# Interface mutations in a minibinder against a bacterial 4VR domain protein

The target is a bacterial 4-vinyl reductase 4VR domain-containing protein: MPHDLSKEFFALYHAAVFESLGEDAPKYNARIGMILANSWLKGLKELPSGDEGFKEALETYFRESFSFADLAEMTFSTGGEASVHIKGCDICHGNEILRNGGKKGSCPVSQMIKSAMGKTLKRNVELTGSEKPGPIGECYLKYRIKE

The starting design is a 77-residue minibinder: GEPFSYSRFRRLRRTDPFAAFPAGRRFYDQNPGLSRAEKDAEFLRLARAAGSDITARQVSRLLRRFGIMFEVFEQLQ

Computed backbone of the complex, before any changes:
Amino acid sequence: MPHDLSKEFFALYHAAVFESLGEDAPKYNARIGMILANSWLKGLKELPSGDEGFKEALETYFRESFSFADLAEMTFSTGGEASVHIKGCDICHGNEILRNGGKKGSCPVSQMIKSAMGKTLKRNVELTGSEKPGPIGECYLKYRIKE
Amino acid sequence: GEPFSYSRFRRLRRTDPFAAFPAGRRFYDQNPGLSRAEKDAEFLRLARAAGSDITARQVSRLLRRFGIMFEVFEQLQ
């Protein structure tokens, strides 16, 4: 059945690439995330300032420019914790293809956000995990922002 | 190289993503002077000529995704 297919194509492409990378997947995932972050931040007139500035820039980027997902909503918690709720993500669909084939998923979006946050807040940022409680394409990315 | 073919690109998308990606890139390589809106319009025209019912919104998302990926791959080299 033909269907229009940019979302499905990029899920398939992501899965094919990361399956082929095998043991190298984490290295390339981190590099791709950094490149995505640099490309995003280079396009801004000025770097966002502080937690709220970064939150606004991230949510705007997902809404207006980063077409691989529909929305991102960022929440900062006490103790340096942060969560990014992402909806409608093509990469998540690609990662389900990988998992259905017995392979680990790779999320360059999580690495993009980590890198961009570190650059804008000028702090070390650790990706501590992810949760996928809803439909495919929805996830919560968890970060710890160190002083 | 060969002209971009929407029919070939569409066929490959389901069967061989590693071939489909460079097939899709060929559109960009052969239309370097077009603005984003002009690329969207030309891609849509080619898709319609091939019998696709793809919408303008779907074309815009597809080509924006390609643009992001091309920037990534240029920097990986």
């Amino acid at each position: 059945m033909p269907h229009d297919l940019s979302k499905e194509f990029f899920a398939l492409y992501h899965a094919a690439v990361f399956e082929s990378l095998g043991e190298d997947a984490p290295k390339y995932n981190a590099r791709i995330g950094m490149i995505l972050a640099n490309s995003w931040l280079k396009g801004l007139k000025e770097l966002p300032s502080g937690d709220e500035g970064f939150k606004e820039a991230l949510e705007t980027y997902f809404r207006e420019s980063f077409s691989f997902a529909d929305l991102a909503e960022m929440t900062f918690s006490t103790g340096g914790e942060a969560s990014v709720h992402i909806k409608g993500c093509d990469i998540c669909h690609g990662n389900e293809i990988l998992r259905n084939g017995g392979k680990k998923g790779s999320c360059p979006v999580s690495q993009m956000i980590k890198s961009a946050m570190g650059k804008t807040l000028k702090r070390n940022v650790e990706l501590t995990g992810s949760e996928k409680p809803g439909p495919i394409g929805e996830c919560y990315l968890k970060y710890r922002i160190k002083e | 190289g060969e002209p971009f073919s929407y029919s070939r690109f569409r066929r490959l998308r389901r069967t061989d993503p590693f071939a489909a990606f460079p097939a899709g890139r060929r559109f960009y390589d052969q239309n370097p002077g077009l603005s984003r809106a002009e690329k969207d319009a030309e891609f849509l025209r080619l898709a319609r000529a091939a019998g696709s019912d793809i919408t303008a919104r779907q074309v815009s998302r597809l080509l924006r995704r390609f643009g992001i990926m091309f920037e990534v791959f240029e920097q990986l080299q």

The target site combines an aromatic patch (F9, F10, Y13, F66, F68) with aliphatic side chains (L12, A16, V17, I32, I35, L36) and polar or charged groups (S6, E8, S39, S67, D70, D90). The binder meets it with helices 1, 2 and 4. All structures and binding changes here are computed, not measured. Each mutant is compared with the parent, meaning the best design up to that point, and mutated positions always belong to the binder.

## The aliphatic patches and their borders

The first mutant combines R to V at position 13 with L to A at position 76. In the parent, R13 rests against target L5 and F9, while L76 contacts target R31, I32 and I35 and makes a backbone hydrogen bond to that arginine. Grafting the pair onto the parent greatly loosens its predicted grip. No reliable binding pose emerges. Both shorter side chains may give up useful packing, but their effects cannot be separated.

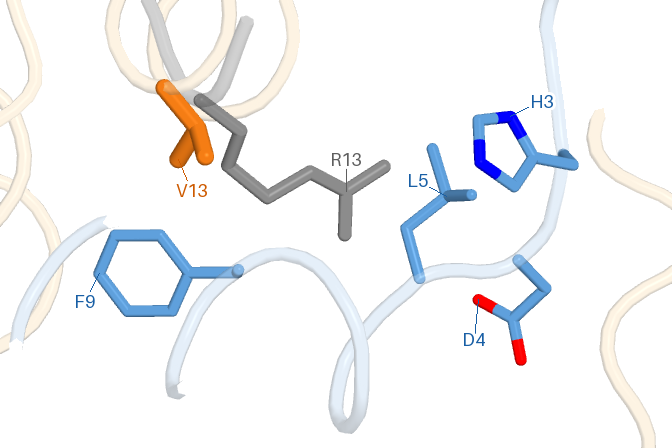
R to V at position 13 is overlaid on the parent's pose near target L5 and F9, with the old side chain gray, the new one orange and target residues blue. In every panel, a dashed line is a polar contact in that particular model; the text goes by what most predictions agree on, which may be fewer bonds.

Four mutations come together next: F to Y at position 18, M to I at 69, E to L at 71 and Q to W at 75. F18 touches target A16 and V17, M69 target Y13 and F68, and Q75 target I35, while E71 hydrogen-bonds to target S39. Per the model, the set probably impairs recognition severely. The binder's placement is uncertain, so the cause is unclear, although leucine cannot supply the hydrogen bond made by E71.

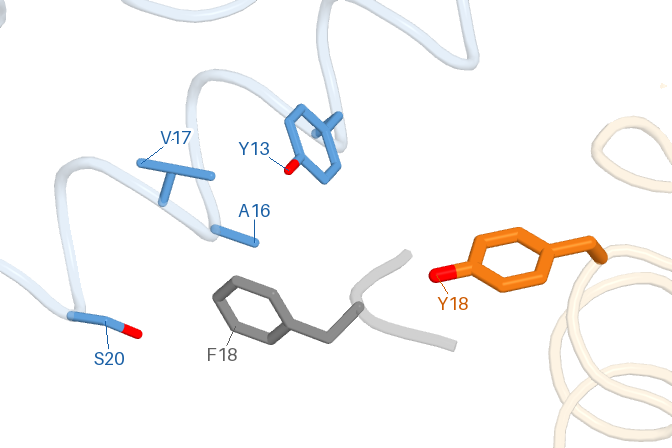
F to Y at position 18 is overlaid on the parent's pose beside target Y13, A16 and V17.

V to I at position 72 adds one carbon to a helix 4 residue nestled among target I32, I35 and L36. As a result, predicted affinity decreases sharply. The model finds no convincing complex. Since the side chain stays nonpolar and branched, limited room is the likely explanation.

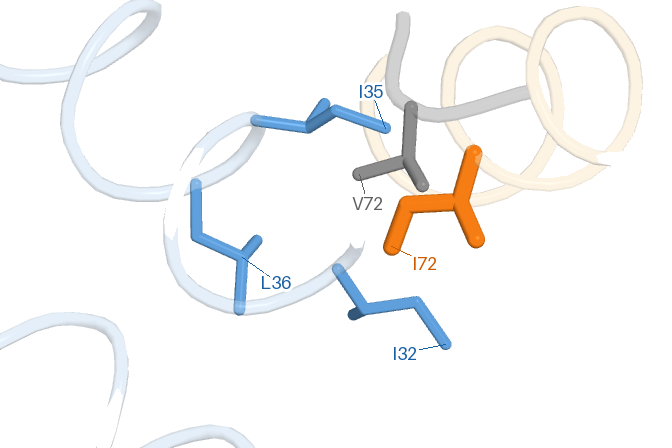
V to I at position 72 is shown with target I32, I35 and L36.

F to L at position 18 is paired with E to D at position 71, altering the contact with target A16 and V17 and the hydrogen bond to target S39. This mutant's affinity is estimated to be higher than the parent's, and both mutations are carried forward. L18 touches target Y13 as well as A16 and V17, and D71 keeps the hydrogen bond. Elsewhere, binder F9 meets target F9, while binder R61 and R65 approach the similarly charged target K7. The smaller side chains may seat the binder better, though neither can be credited alone.

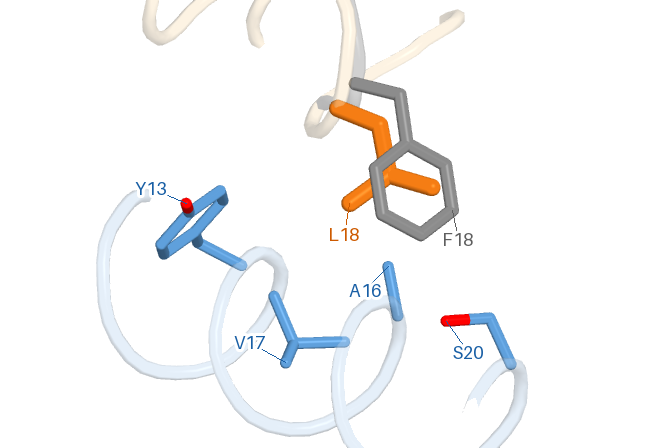
F to L at position 18 is shown with target Y13, A16 and V17.

## Around the target's N-terminal helix

Q to E at position 58 puts a negative charge on a helix 4 residue that only grazes target D4, L5 and S6. Adding it to the parent improves the modelled grip, and E58 is retained. The glutamate lies near target D4, a pairing that would ordinarily repel, so the local contacts do not explain the gain. Binder R13 regains contact with target L5, which may reflect a small shift in seating.

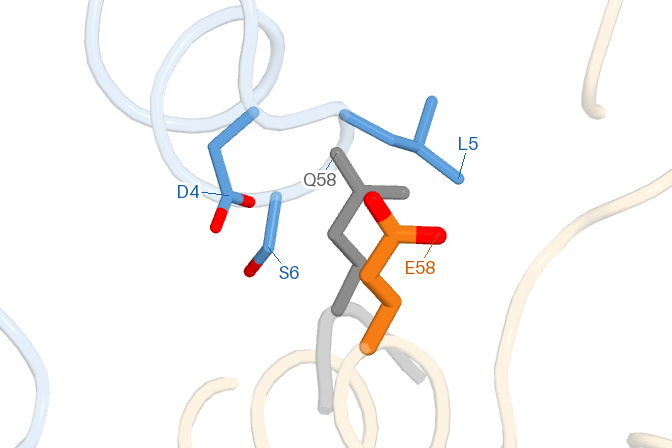
Q to E at position 58 is shown with target D4, L5 and S6.

P to I at position 17 replaces a helix 2 proline lying against target L12 and Y13. According to the model, recognition probably suffers badly. No dependable pose is found. Proline's compact ring and restricted backbone may shape this part of the helix in a way isoleucine cannot.

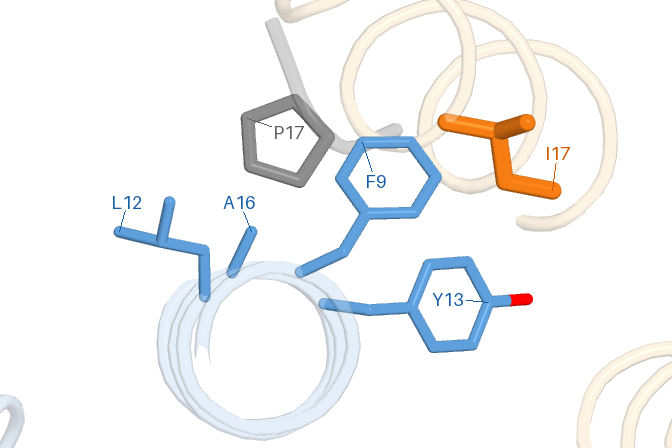
P to I at position 17 is shown with target F9, L12, Y13 and A16.

Y to Q at position 6 removes an aromatic ring in helix 1 that makes only glancing contact with target L5. Computed affinity falls steeply as a result, and the binder has no well-defined position on the target. So slight a contact does not account for the loss; the tyrosine may instead support the binder's own fold.

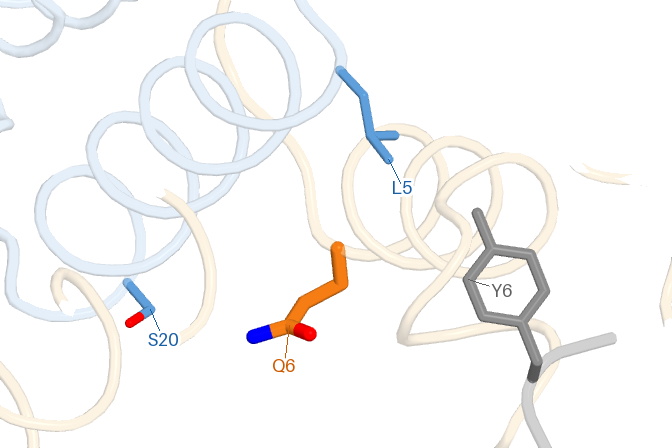
Y to Q at position 6 is overlaid on the parent's pose with target L5 and S20.

A to G at position 20 and F to P at position 21 change neighbours in helix 2. Both original residues touch target F9, and F21 also meets target Y13. The estimated affinity is far below the parent's, with no trustworthy pose. Glycine and proline both tend to destabilize helices, so a disturbed backbone may compound the loss of packing.

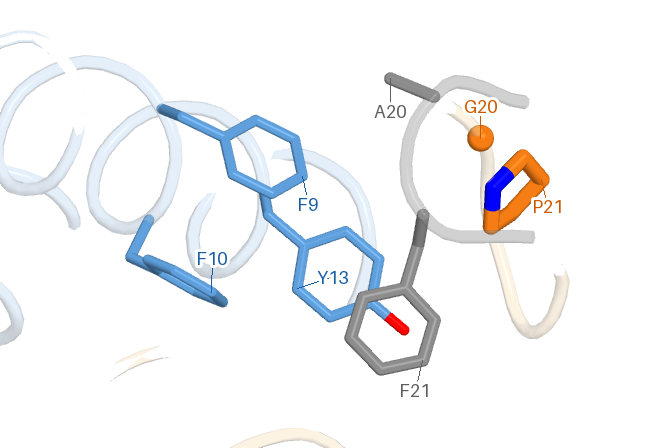
A to G at position 20 and F to P at position 21 are overlaid on the parent's pose near target F9, F10 and Y13.

## The hydrophobic face

V to A at position 72 trims the side chain that sits among target I32, I35 and L36. Introducing it into the parent greatly weakens the predicted grip. The model cannot place the binder reliably. With both isoleucine and alanine disfavored, this spot appears to select closely for valine's size and shape.

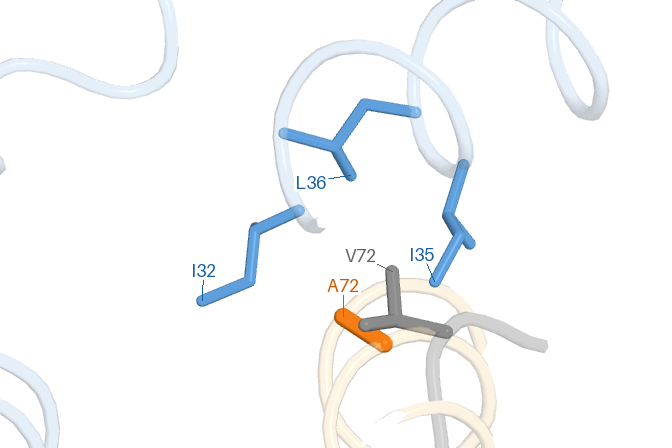
V to A at position 72 is shown with target I32, I35 and L36.

F to W at position 21 enlarges the ring that contacts target F9 and Y13. The model indicates that recognition is probably much poorer. W21 still touches target Y13 but loses target F9, suggesting that the bulkier indole cannot take up the phenyl ring's position. Aromatic character alone seems insufficient here.

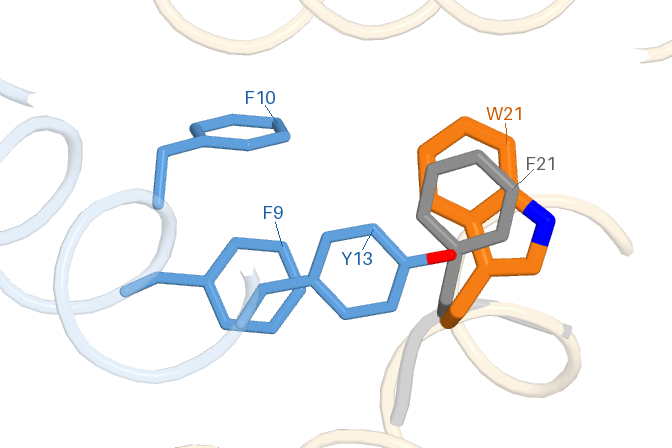
F to W at position 21 is shown with target F9, F10 and Y13.

## The polar loop contacts and flanking helices

R to D at position 65 reverses a charge in helix 4. R65 forms a salt bridge with target D90 and hydrogen-bonds to target S6 and the backbones of S6 and S67. It also lies against target F10, F68 and the positively charged K7. With this mutation, expected affinity drops heavily, and no credible complex is obtained. Aspartate is probably too short to reach these partners and is likely to repel target D90.

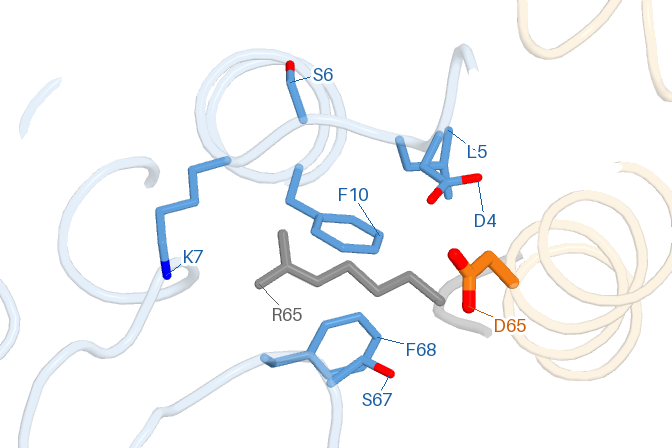
R to D at position 65 is shown with target S6, K7, F10, S67 and F68.

L to M at position 18 accompanies L to Y at position 76. In the parent, L18 contacts target Y13, A16 and V17, and L76 contacts target R31 and I35. Affinity is estimated to be much lower than the parent's, and the pose is unresolved. A more flexible methionine or a larger tyrosine could each fit less well than leucine, and either may be responsible.

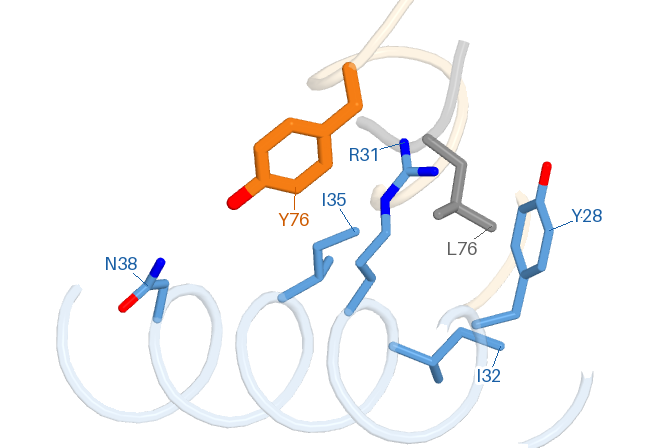
L to Y at position 76 is overlaid on the parent's pose near target Y28, R31, I32 and I35.

L to R at position 18 comes with L to Y at position 62. The former leucine lies on target Y13, A16 and V17, and the latter on target S6. Grafting both onto the parent loosens its computed grip drastically, leaving no clear binding mode. Placing a charge against a largely nonpolar patch is a plausible cost, although the tyrosine may also contribute.

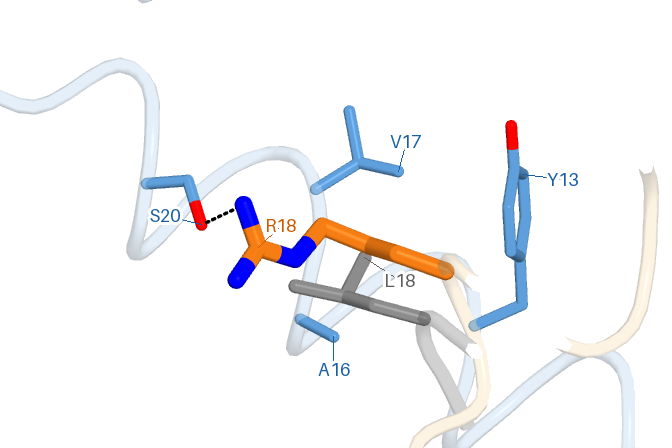
L to R at position 18 is shown with target Y13, A16 and V17.

R to E at position 61 is combined with V to M at position 72. R61 forms salt bridges with target D4 and D70 near target K7, while V72 contacts target I32, I35 and L36. Per the model, the pair probably does major harm to recognition. The prediction settles on no firm pose. Glutamate could repel the two aspartates, and methionine departs from the size apparently preferred at position 72, so either could explain the result.

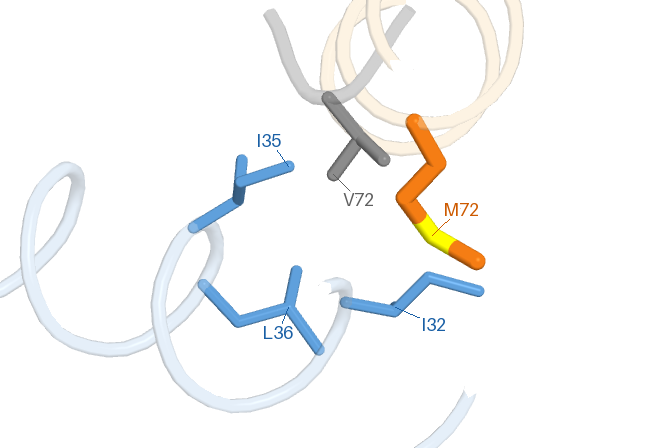
V to M at position 72 is shown with target I32, I35 and L36.

R to Y at position 65 substitutes a neutral ring for the arginine that links target S6, S67 and D90 and rests on target F10 and F68. Predicted affinity consequently decreases by a wide margin, and the binder's placement becomes uncertain. Together with the aspartate mutant, this suggests that the position needs a long, positively charged side chain, for which an aromatic ring is a poor substitute.

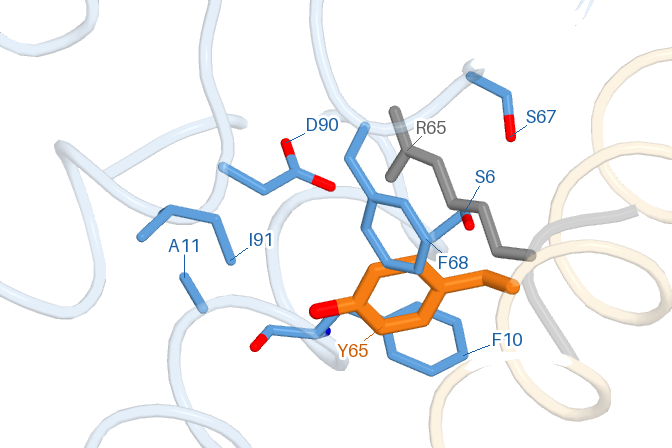
R to Y at position 65 is overlaid on the parent's pose near target S6, F10, S67, F68 and D90.

R to K at position 65 is paired with F to V at position 73. R65 holds the network around target S6, S67 and D90, and F73 leans on target Y13. This mutant's affinity is estimated to be far higher than the parent's, and it becomes the new parent. K65 keeps the salt bridge to target D90, the hydrogen bonds to target S6 and the S67 backbone, and the packing against target F10 and F68. It no longer sits close to target K7. V73 only brushes target Y13, binder L76 gains target Y28, and binder Q75 loses a hydrogen bond to target S39. Reduced charge repulsion at position 65 or relieved crowding at 73 could underlie the gain, but neither mutation is tested alone.

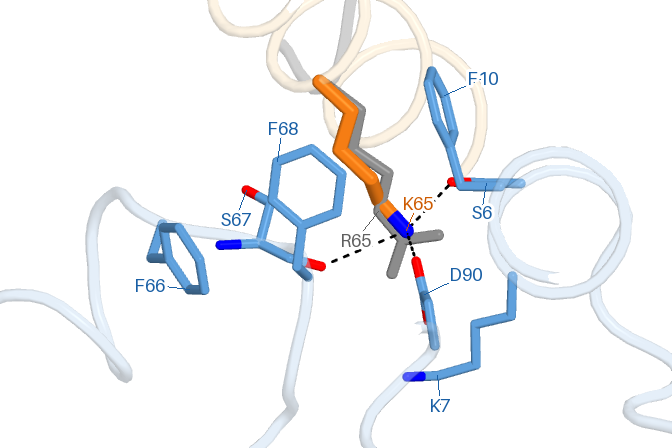
R to K at position 65 is shown with target S6, K7, F10, S67, F68 and D90.

## The aromatic patch and its surroundings

P to R at position 22 is introduced with M to Q at position 69. P22, in helix 2, has no consistent target contact, whereas M69 lies against target F10 and F68. Adding both to the parent greatly loosens the modelled grip, and no reliable pose results. A polar amide may suit those rings poorly, though this mutant cannot exclude an effect of position 22.

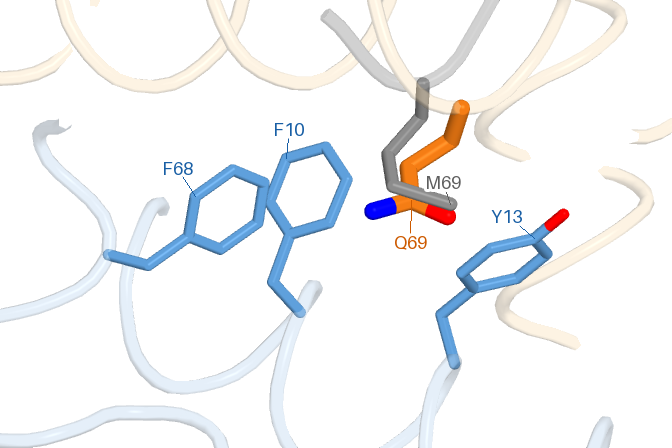
M to Q at position 69 is overlaid on the parent's pose near target F10, Y13 and F68.

Another mutant combines S to A at position 7, P to R at 22, G to A at 24 and L to F at 62. Of the original residues, only L62 steadily touches the target, at L5, S6 and F10. Per the model, the set probably enhances recognition, and all four mutations are kept. F62 contacts target L5, S6 and F9, while the other three still lack steady contacts. Binder Q75 recovers its hydrogen bond to target S39, but binder F9 loses target F9, and binder R13 loses target L5 and a salt bridge to target E8. The gain may come from the new aromatic contact, from more helix-favoring residues at the other positions, or both. The tolerance of R22 here also points to Q69 as the likelier liability in the preceding mutant.

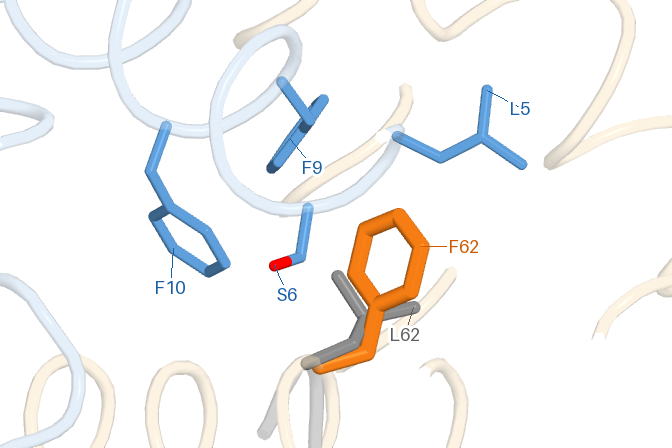
L to F at position 62 is shown with target L5, S6, F9 and F10.

## The whole interface

This last mutant is the best design overall, with a confidently modelled interface and predicted binding far better than that of the starting design.

Its sequence is: GEPFSYARFRRLRRTDPLAAFRAARRFYDQNPGLSRAEKDAEFLRLARAAGSDITAREVSRFLRKFGIMFDVVEQLQ

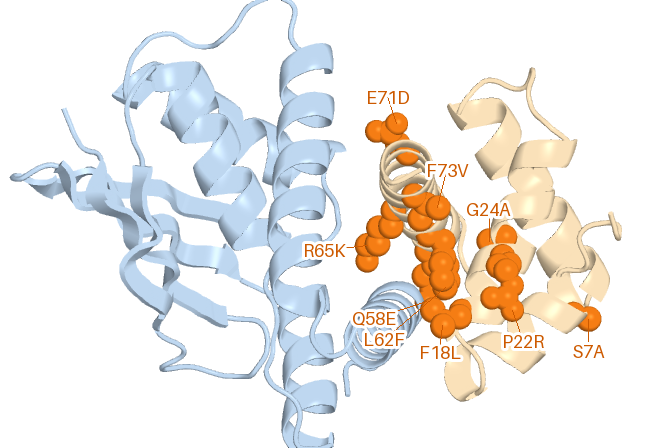
The final complex is shown with the target pale blue, the binder pale orange and side chains that differ from the start as orange spheres.

The predictions favor a closely fitted nonpolar surface on binder helices 2 and 4, supported by a few polar contacts. Position 65 calls for a long, positive side chain that reaches target S6, S67 and D90, with lysine present in the best design. Single mutations support valine at 72 among target I32, I35 and L36, proline at 17 and phenylalanine at 21 beside target Y13, and tyrosine at 6 despite its marginal contact. They also favor glutamate at 58, for unclear reasons.

Evidence from combined mutations is less direct, but supports leucine at 18 and 76, phenylalanine at 62, methionine at 69, valine at 73 and aspartate at 71 as a partner for target S39. Binder F66 and I68 also cover the aromatic patch, though neither is varied. The predictions argue against resizing position 72, enlarging position 21 or removing the positive charge at 65. More tentatively, they disfavor polar residues against the nonpolar patches and helix-breaking residues at positions 20 and 21.